# Nanobody substitutions against an ESAT-6-like protein

The target is an ESAT-6-like protein from Thermomonosporaceae.

Target sequence: MSYSSMDFGAMQQAYATFQAKFTQMQSELDDLEKSVESKLAQWEDDAKNAYFDAKRQWEQSAQEIGRVLQQLGEVINFSSETGQSTVRTNVNLISG

Starting nanobody, numbered sequentially like the target: DVQLQESGGGSVQAGGSLTLSCTASGLKSHVDMMGWYRQAPGKERELIATIFPFGVTNYKDSVQGRFIITRDNTGDNTKSTVTLQMNRLKPEDTAVYYCNTKDLETQASTWGQGTRVTVSS

Modelled complex:
């Protein structure tokens, strides 16, 4: 049965794709934060408050997502090691 | 050269609902903050709801739980619609409501012409 190999590949690809998108989102947020905070003196007080609330929410969400990705990556690596070990049949035994 | 079109204002009895809409063209949805301001007669303009890139929202306390801001950026990235669903309206919500956009990278800002909301007791 090869479902674990297909499941592993699909999981690893999906994980890598999501991780790349998450990293891109964090970079975009960092750039936006720099742009906004360099000009905050020009903002109305209510808008400043809204911005810092949004920033707090972004940071909290990013921390939670980062934890989940780390845990998921560990699960995928454990499954990969187990699956690779199981699939690696000794060629010498088969040849004989 | 962002352009805004507001709609949805009108008159309603207290306790009723209205939906305001703001269609914006020329936006880059991943860097734009969009928001609703209002100005009652004889009072200063106030920010009441914002939606930031990636969908994070913020509300002024006086409208929290009653107003819902949403944004639709599907398909064409040069066009976006922001909606303000206003529920359980009170006479104190009577004002001219303005849609605003701000490009967070350049700080360019655009205002709508305003739409009047009147809430009768």
């Amino acid at each position: 049965m090869s479902y674990s190999s297909m499941d592993f590949g699909a999981m690893q690809q999906a994980y890598a794709t999501f991780q790349a998108k998450f990293t891109q989102m964090q970079s975009e947020l960092d750039d936006l934060e720099k742009s906004v905070e360099s000009k905050l003196a020009q903002w109305e007080d209510d808008a400043k408050n809204a911005y810092f609330d949004a920033k707090r929410q972004w940071e909290q969400s990013a921390q939670e997502i980062g934890r989940v990705l780390q845990q998921l990556g560990e699960v995928i690596n454990f499954s990969s090691e187990t699956g690779q070990s199981t699939v690696r049949t000794n060629v010498n035994l088969i040849s004989g | 050269d962002v352009q805004l079109q507001e709609s949805g204002g009108g008159s309603v009895q207290a306790g009723g609902s209205l939906t305001l809409s703001c269609t914006a063209s020329g936006l880059k949805s991943h860097v734009d903050m969009m928001g609703w301001y209002r100005q009652a007669p004889g009072k200063e303009r106030e920010l009441i709801a914002t939606i930031f890139p990636f969908g994070v929202t913020n509300y002024k306390d006086s409208v929290q739980g009653r107003f819902i801001i949403t944004r639709d950026n599907t398909g064409d990235n040069t066009k976006s619609t922001v909606t303000l669903q206003m529920n359980r309206l009170k006479p104190e919500d009577t004002a001219v409501y303005y849609c605003n956009t701000k490009d967070l990278e350049t700080q360019a800002s655009t205002w709508g012409q305003g739409t009047r909301v009147t809430v009768s007791s």

Every structure and binding outcome here is computed rather than measured.

## Trial 1

What does p.Leu104Ile do to binding?

It is predicted to impair it. The binder's Leu104, in CDR3, nestles against target Leu32, Val36 and Trp43, whereas the isoleucine variant has no reliable pose. Isoleucine is equally hydrophobic but branches nearer the backbone, so shape probably matters here.

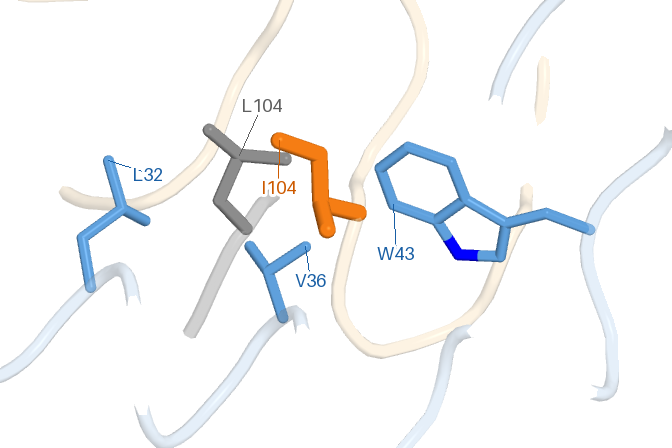
The p.Leu104Ile substitution beside target Leu32, Val36 and Trp43, with the old side chain gray, the new one orange and target residues blue. The close-ups each come from a single predicted structure, whose polar contacts are dashed; the discussion ignores those that don't recur across predictions.

## Trial 2

Is p.Pro53Ile predicted to improve on the incumbent, the best design so far?

No, it is a step backward. Pro53, in the binder's CDR2, only grazes target Leu32 and Trp58, yet replacing it leaves the pose uncertain. Its rigid ring may hold the loop in shape.

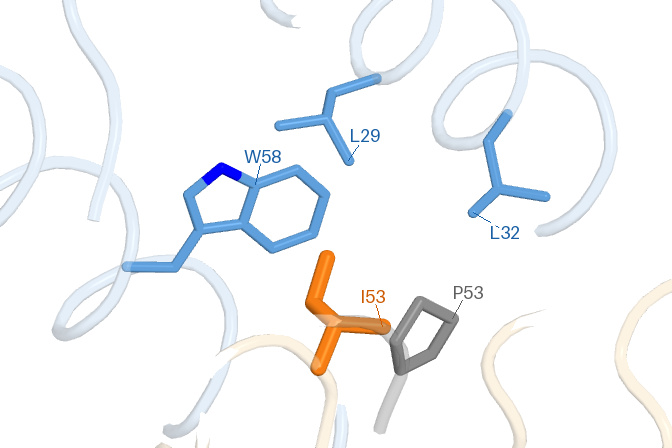
The p.Pro53Ile substitution near target Leu29, Leu32 and Trp58.

## Trial 3

Might p.Pro53Leu be expected to bind more poorly?

Yes, poorer binding is expected. Proline's light contacts again give way to an uncertain pose. Two larger hydrophobic replacements now suggest that its compactness or backbone constraint is what counts.

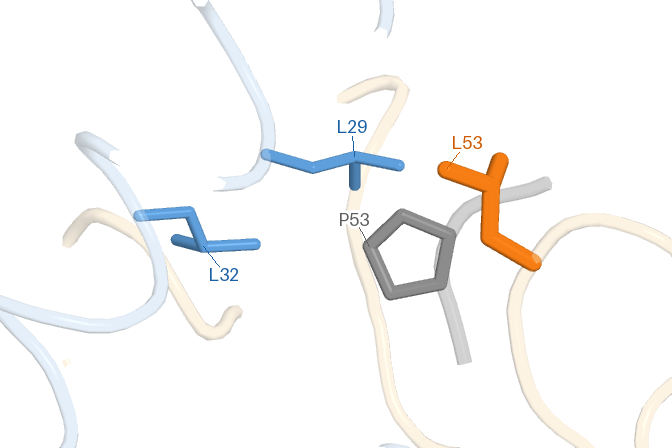
The p.Pro53Leu substitution near target Leu29 and Leu32.

## Trial 4

Would p.Lys102Trp make a stronger or weaker binder?

Weaker, by prediction. The binder's Lys102, in CDR3, lies against target Trp43, and the variant has no dependable pose. A rigid, uncharged ring may fit poorly where a flexible, positive chain sat.

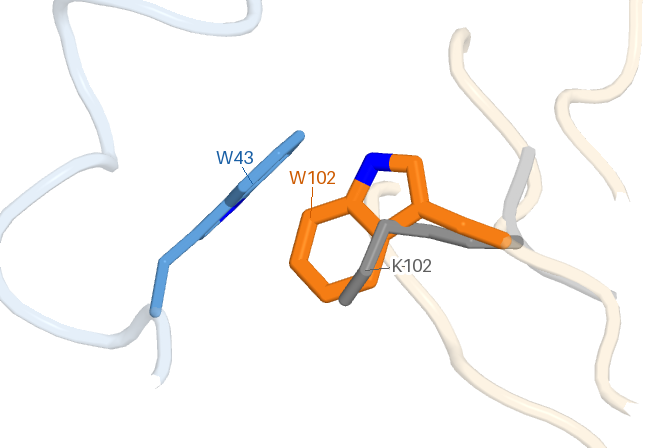
The p.Lys102Trp variant laid onto the earlier design's pose, beside target Trp43.

## Trial 5

True or false: p.Lys102Arg weakens binding?

False, it is predicted to strengthen it, and the variant becomes the incumbent. Arginine keeps the contact with target Trp43 and adds a salt bridge to Glu44, so a long, positive side chain seems to suit this loop. Elsewhere, the backbones of binder Pro53 and Thr57 gain hydrogen bonds to target Trp58 and Gln57 respectively, and binder Asn58 settles against target Asp53.

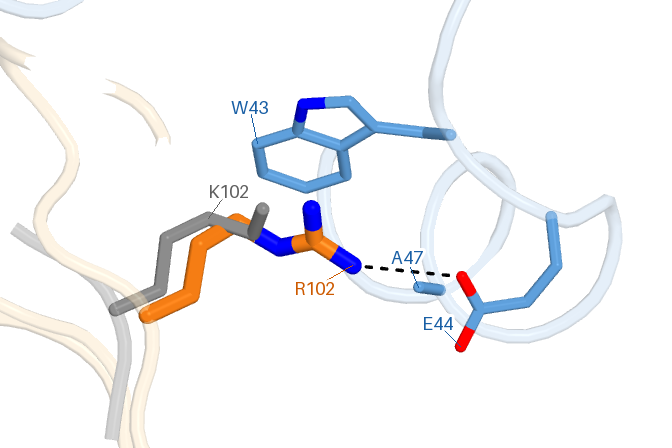
The p.Lys102Arg substitution beside target Trp43, Glu44 and Ala47.

## Trial 6

Would p.Thr57Ala bind less well than the incumbent?

Yes, less well in the model. The binder's CDR2 backbone hydrogen bond to target Gln57 dwindles to a faint touch. Binder Pro53 also loses contact with target Leu32, although binder Tyr37 gains contact with target Glu44. Threonine's branched side chain may help shape the local backbone.

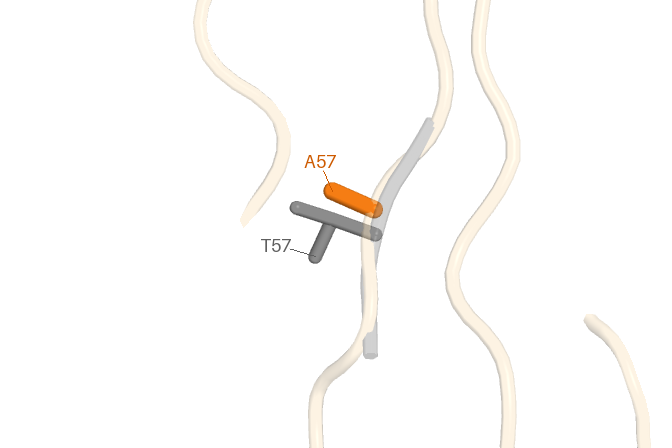
The p.Thr57Ala substitution, with no target residue close enough to draw.

## Trial 7

How does p.Thr50His affect binding?

It is predicted to impair it severely. The binder's Thr50, in CDR2, just brushes target Ala50, and with histidine no convincing pose emerges. There may be too little room for a ring.

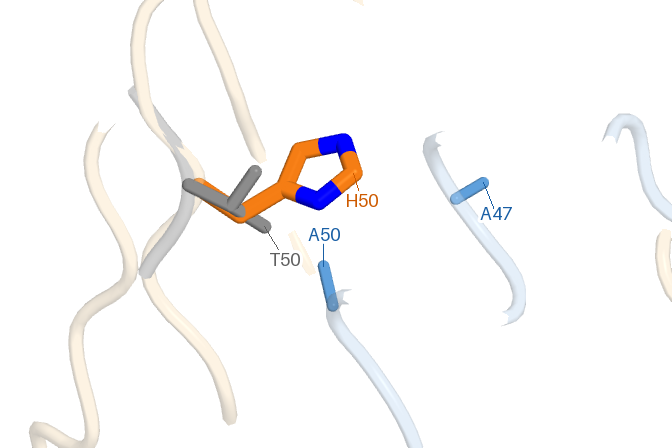
The p.Thr50His variant laid onto the earlier design's pose, near target Ala47 and Ala50.

## Trial 8

Is p.Leu104Ser a predicted improvement on the incumbent?

No, it is a large step backward, with no reliable pose. Small, polar serine presumably cannot cover the hydrophobic patch that leucine occupies on target Leu32, Val36 and Trp43.

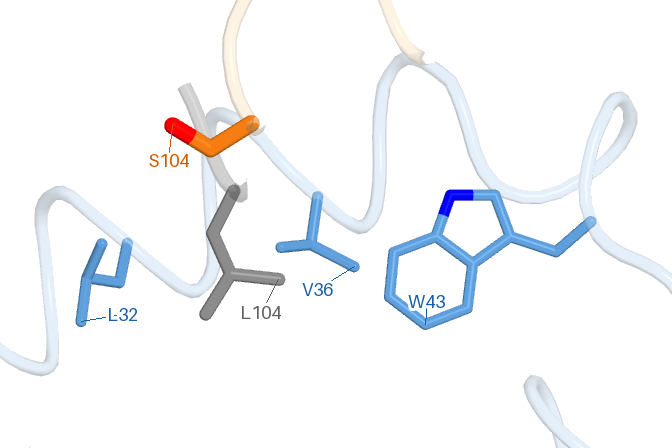
The p.Leu104Ser variant laid onto the earlier design's pose, beside target Leu32, Val36 and Trp43.

## Trial 9

Might p.Asn58Val be expected to bind more poorly?

No, it is expected to bind better and becomes the incumbent, retaining Arg102. This CDR2 position gives up its hydrogen bond to target Asp53 but still lies against Ala50 and Asp53, and now reaches Ala54. A compact hydrophobic group plausibly suits these helix alanines. Elsewhere, backbone hydrogen bonds form from binder Leu47 to target Asp46 and from binder Leu104 to target Ser35, while Pro53 loses its bond to target Trp58.

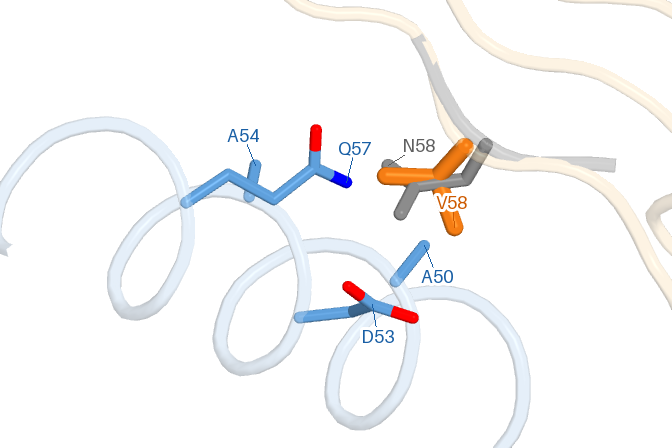
The p.Asn58Val substitution beside target Ala50, Asp53, Ala54 and Gln57.

## Trial 10

Would p.Lys28Ile make a stronger or weaker binder?

Neither; predicted binding is comparable, and the incumbent stays. Neither side chain at this CDR1 position contacts the target steadily. The salt bridge between binder Lys60 and target Asp46 disappears without evident cost.

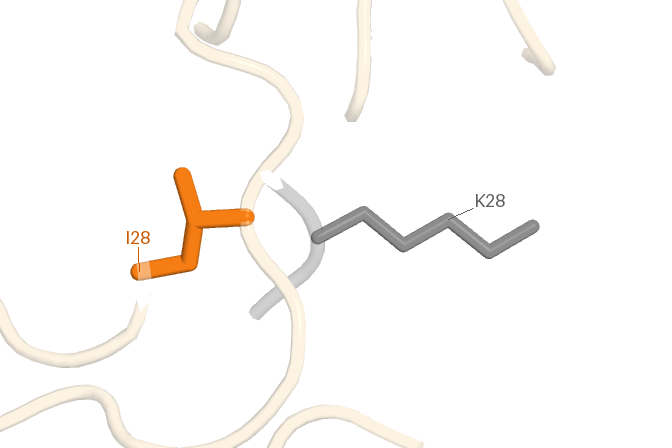
The p.Lys28Ile substitution, with no target residue close enough to draw.

## Trial 11

True or false: p.Val56Lys weakens binding?

True, according to the prediction. The binder's Val56, in CDR2, rests on target Ala54, Gln57 and Trp58. Lysine keeps the latter two and hydrogen-bonds to Ser61, but loses Ala54. Binder Val31 also leaves target Leu32, while binder Glu105 gains a backbone hydrogen bond to target Ser35. Close hydrophobic packing appears to be worth more than the new polar contacts.

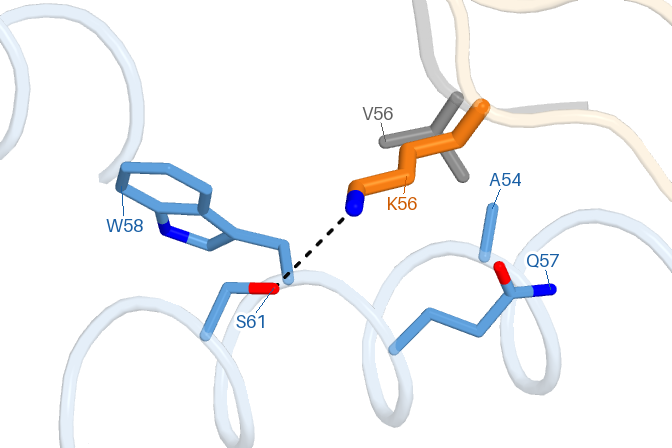
The p.Val56Lys substitution beside target Ala54, Gln57, Trp58 and Ser61.

## Trial 12

Would p.Leu104Lys bind less well than the incumbent?

Yes, far less well by prediction, and its pose is uncertain. Leucine supplies hydrophobic contacts and a backbone hydrogen bond to target Ser35. Lysine would probably push a charge into the patch formed by Leu32, Val36 and Trp43.

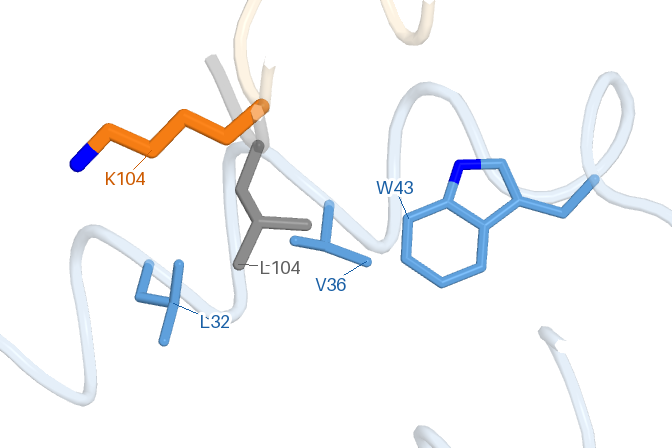
The p.Leu104Lys variant laid onto the earlier design's pose, beside target Leu32, Val36 and Trp43.

## Trial 13

What does p.Gln107Ser do to binding?

It is predicted to enhance it, and joins Arg102 and Val58 in the new incumbent. Like glutamine, serine at this CDR3 position touches target Lys39 and hydrogen-bonds to Trp43. Binder Tyr37 gains contact with target Glu44, and binder Pro53 regains its backbone bond to target Trp58, while Leu104 loses its bond to target Ser35. The shorter side chain may let the binder seat better, though its own contacts do not explain the gain.

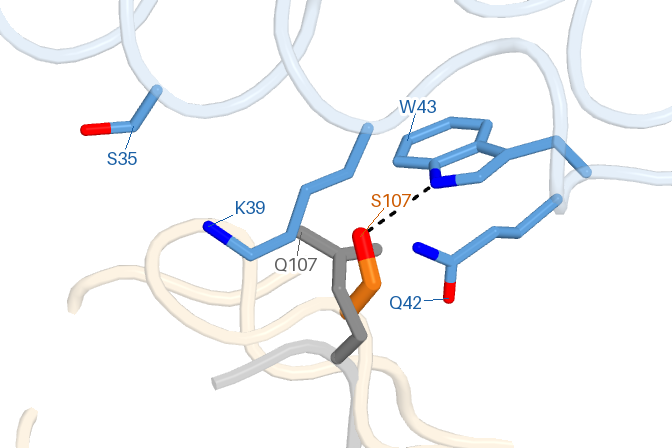
The p.Gln107Ser substitution beside target Ser35, Lys39, Gln42 and Trp43.

## Trial 14

Is p.Phe52Tyr predicted to improve on the incumbent?

No, it is a major setback, leaving no dependable pose. The binder's Phe52, in CDR2, sits among target Ala50, Tyr51, Ala54 and Trp58. Tyrosine adds only a hydroxyl, which likely finds neither room nor a hydrogen-bond partner there.

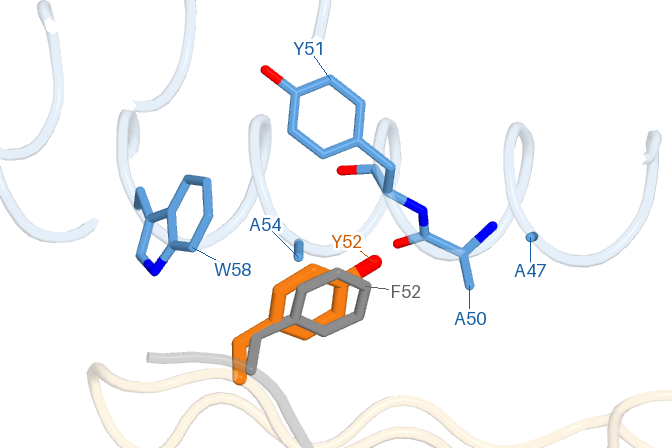
The p.Phe52Tyr variant laid onto the earlier design's pose, among target Ala47, Ala50, Tyr51, Ala54 and Trp58.

## Trial 15

Might p.Thr106Val be expected to bind more poorly?

Yes, poorer binding is expected. Both side chains at this CDR3 position merely skim target Lys39. Binder Glu105 gains a backbone hydrogen bond to target Ser35, and binder Pro53 loses one to target Trp58. These contacts offer no clear explanation.

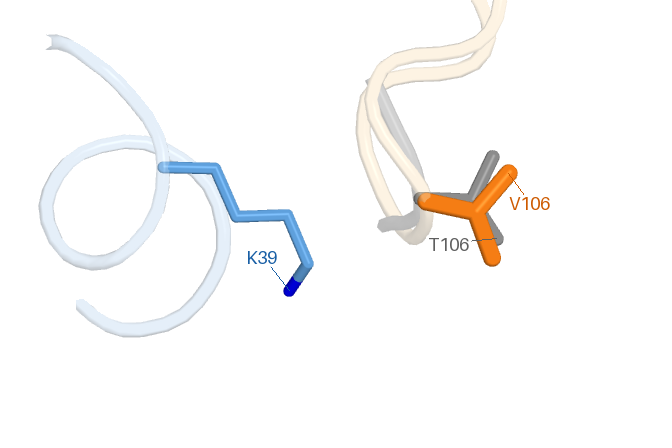
The p.Thr106Val substitution near target Lys39.

## Trial 16

Would p.Leu104Trp make a stronger or weaker binder?

Much weaker, the model predicts. Tryptophan keeps target Leu32 and Val36 and reaches Tyr51 and Trp58, but abandons Trp43. Binder Leu47 and Pro53 also lose their backbone hydrogen bonds to target Asp46 and Trp58. The bulky ring seems to disturb the wider fit.

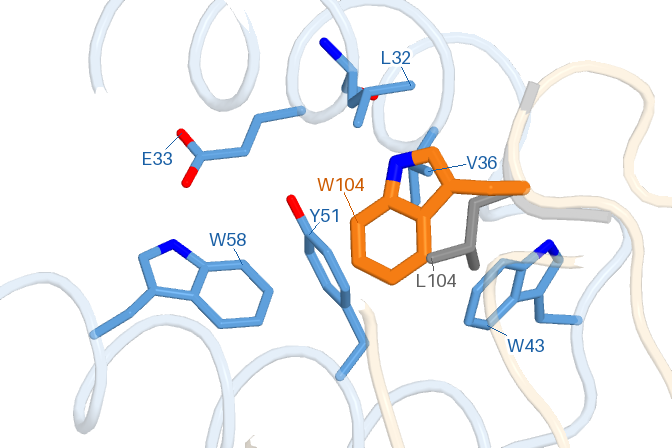
The p.Leu104Trp substitution among target Leu32, Glu33, Val36, Trp43, Tyr51 and Trp58.

## Trial 17

True or false: p.Val58Ile weakens binding?

True, it is predicted to become weaker. Isoleucine touches the same target residues, Ala50, Asp53 and Ala54, but neighboring binder Thr57 loses its backbone hydrogen bond to target Gln57. The extra carbon may nudge CDR2 away from the helix.

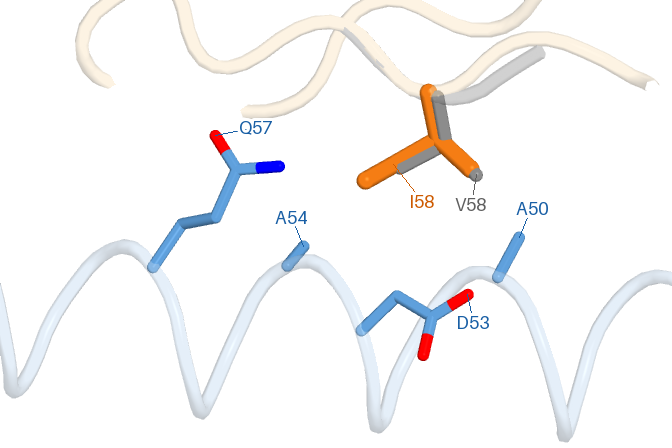
The p.Val58Ile substitution beside target Ala50, Asp53, Ala54 and Gln57.

## Trial 18

Would p.Thr57Ser bind less well than the incumbent?

Yes, less well by prediction. The backbone hydrogen bond to target Gln57 survives, so contacts do not account for the decline. Serine and alanine both lack threonine's branching, which may steady this part of the binder.

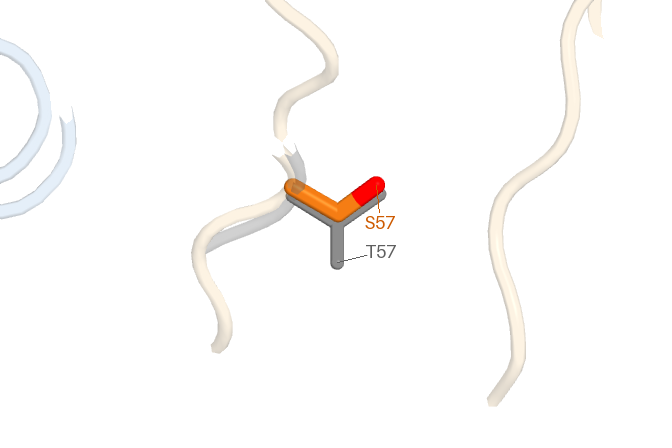
The p.Thr57Ser substitution, with no target residue close enough to draw.

## What the predictions favor

The best design carries p.Asn58Val, p.Lys102Arg and p.Gln107Ser. It is predicted to bind far better than the starting nanobody, with moderate confidence in the modelled interface.

Final sequence: DVQLQESGGGSVQAGGSLTLSCTASGLKSHVDMMGWYRQAPGKERELIATIFPFGVTVYKDSVQGRFIITRDNTGDNTKSTVTLQMNRLKPEDTAVYYCNTRDLETSASTWGQGTRVTVSS

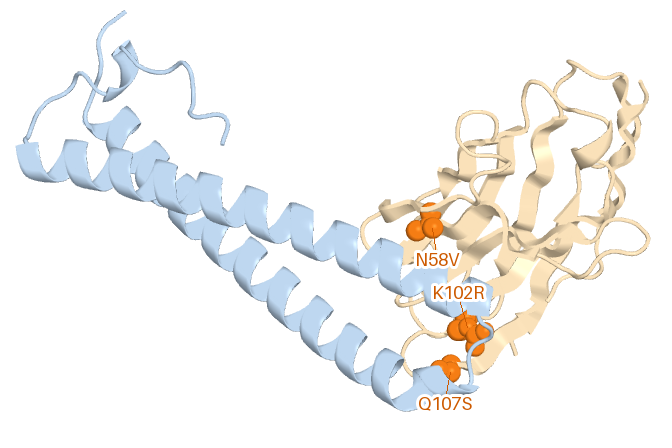
The final complex, with the target pale blue, the binder pale orange and side chains that differ from the start as orange spheres.

The predictions favor closely fitted hydrophobic side chains against the target's helices. Binder Leu104 covers target Leu32, Val36 and Trp43, while binder Phe52, Val56 and Val58 cover the face running from target Ala50 to Trp58. Binder Val31 and Phe54 on target Met25, Leu29 and Leu32, and binder Met33 on target Trp43, add contacts that no substitution tests.

Near target Trp43, arginine is preferred at binder position 102, although its salt bridge to Glu44 does not persist in the final model, where binder Tyr37 hydrogen-bonds to that residue. A small, polar serine suits binder position 107. Pro53, Thr57 and Thr106 are best retained, the first two possibly for backbone shape.

The changes to avoid, on these predictions, are extra bulk at binder positions 50, 53 and 58, a hydroxyl on Phe52, lysine at 56, tryptophan at 102, and departures from leucine's size, shape or hydrophobicity at 104.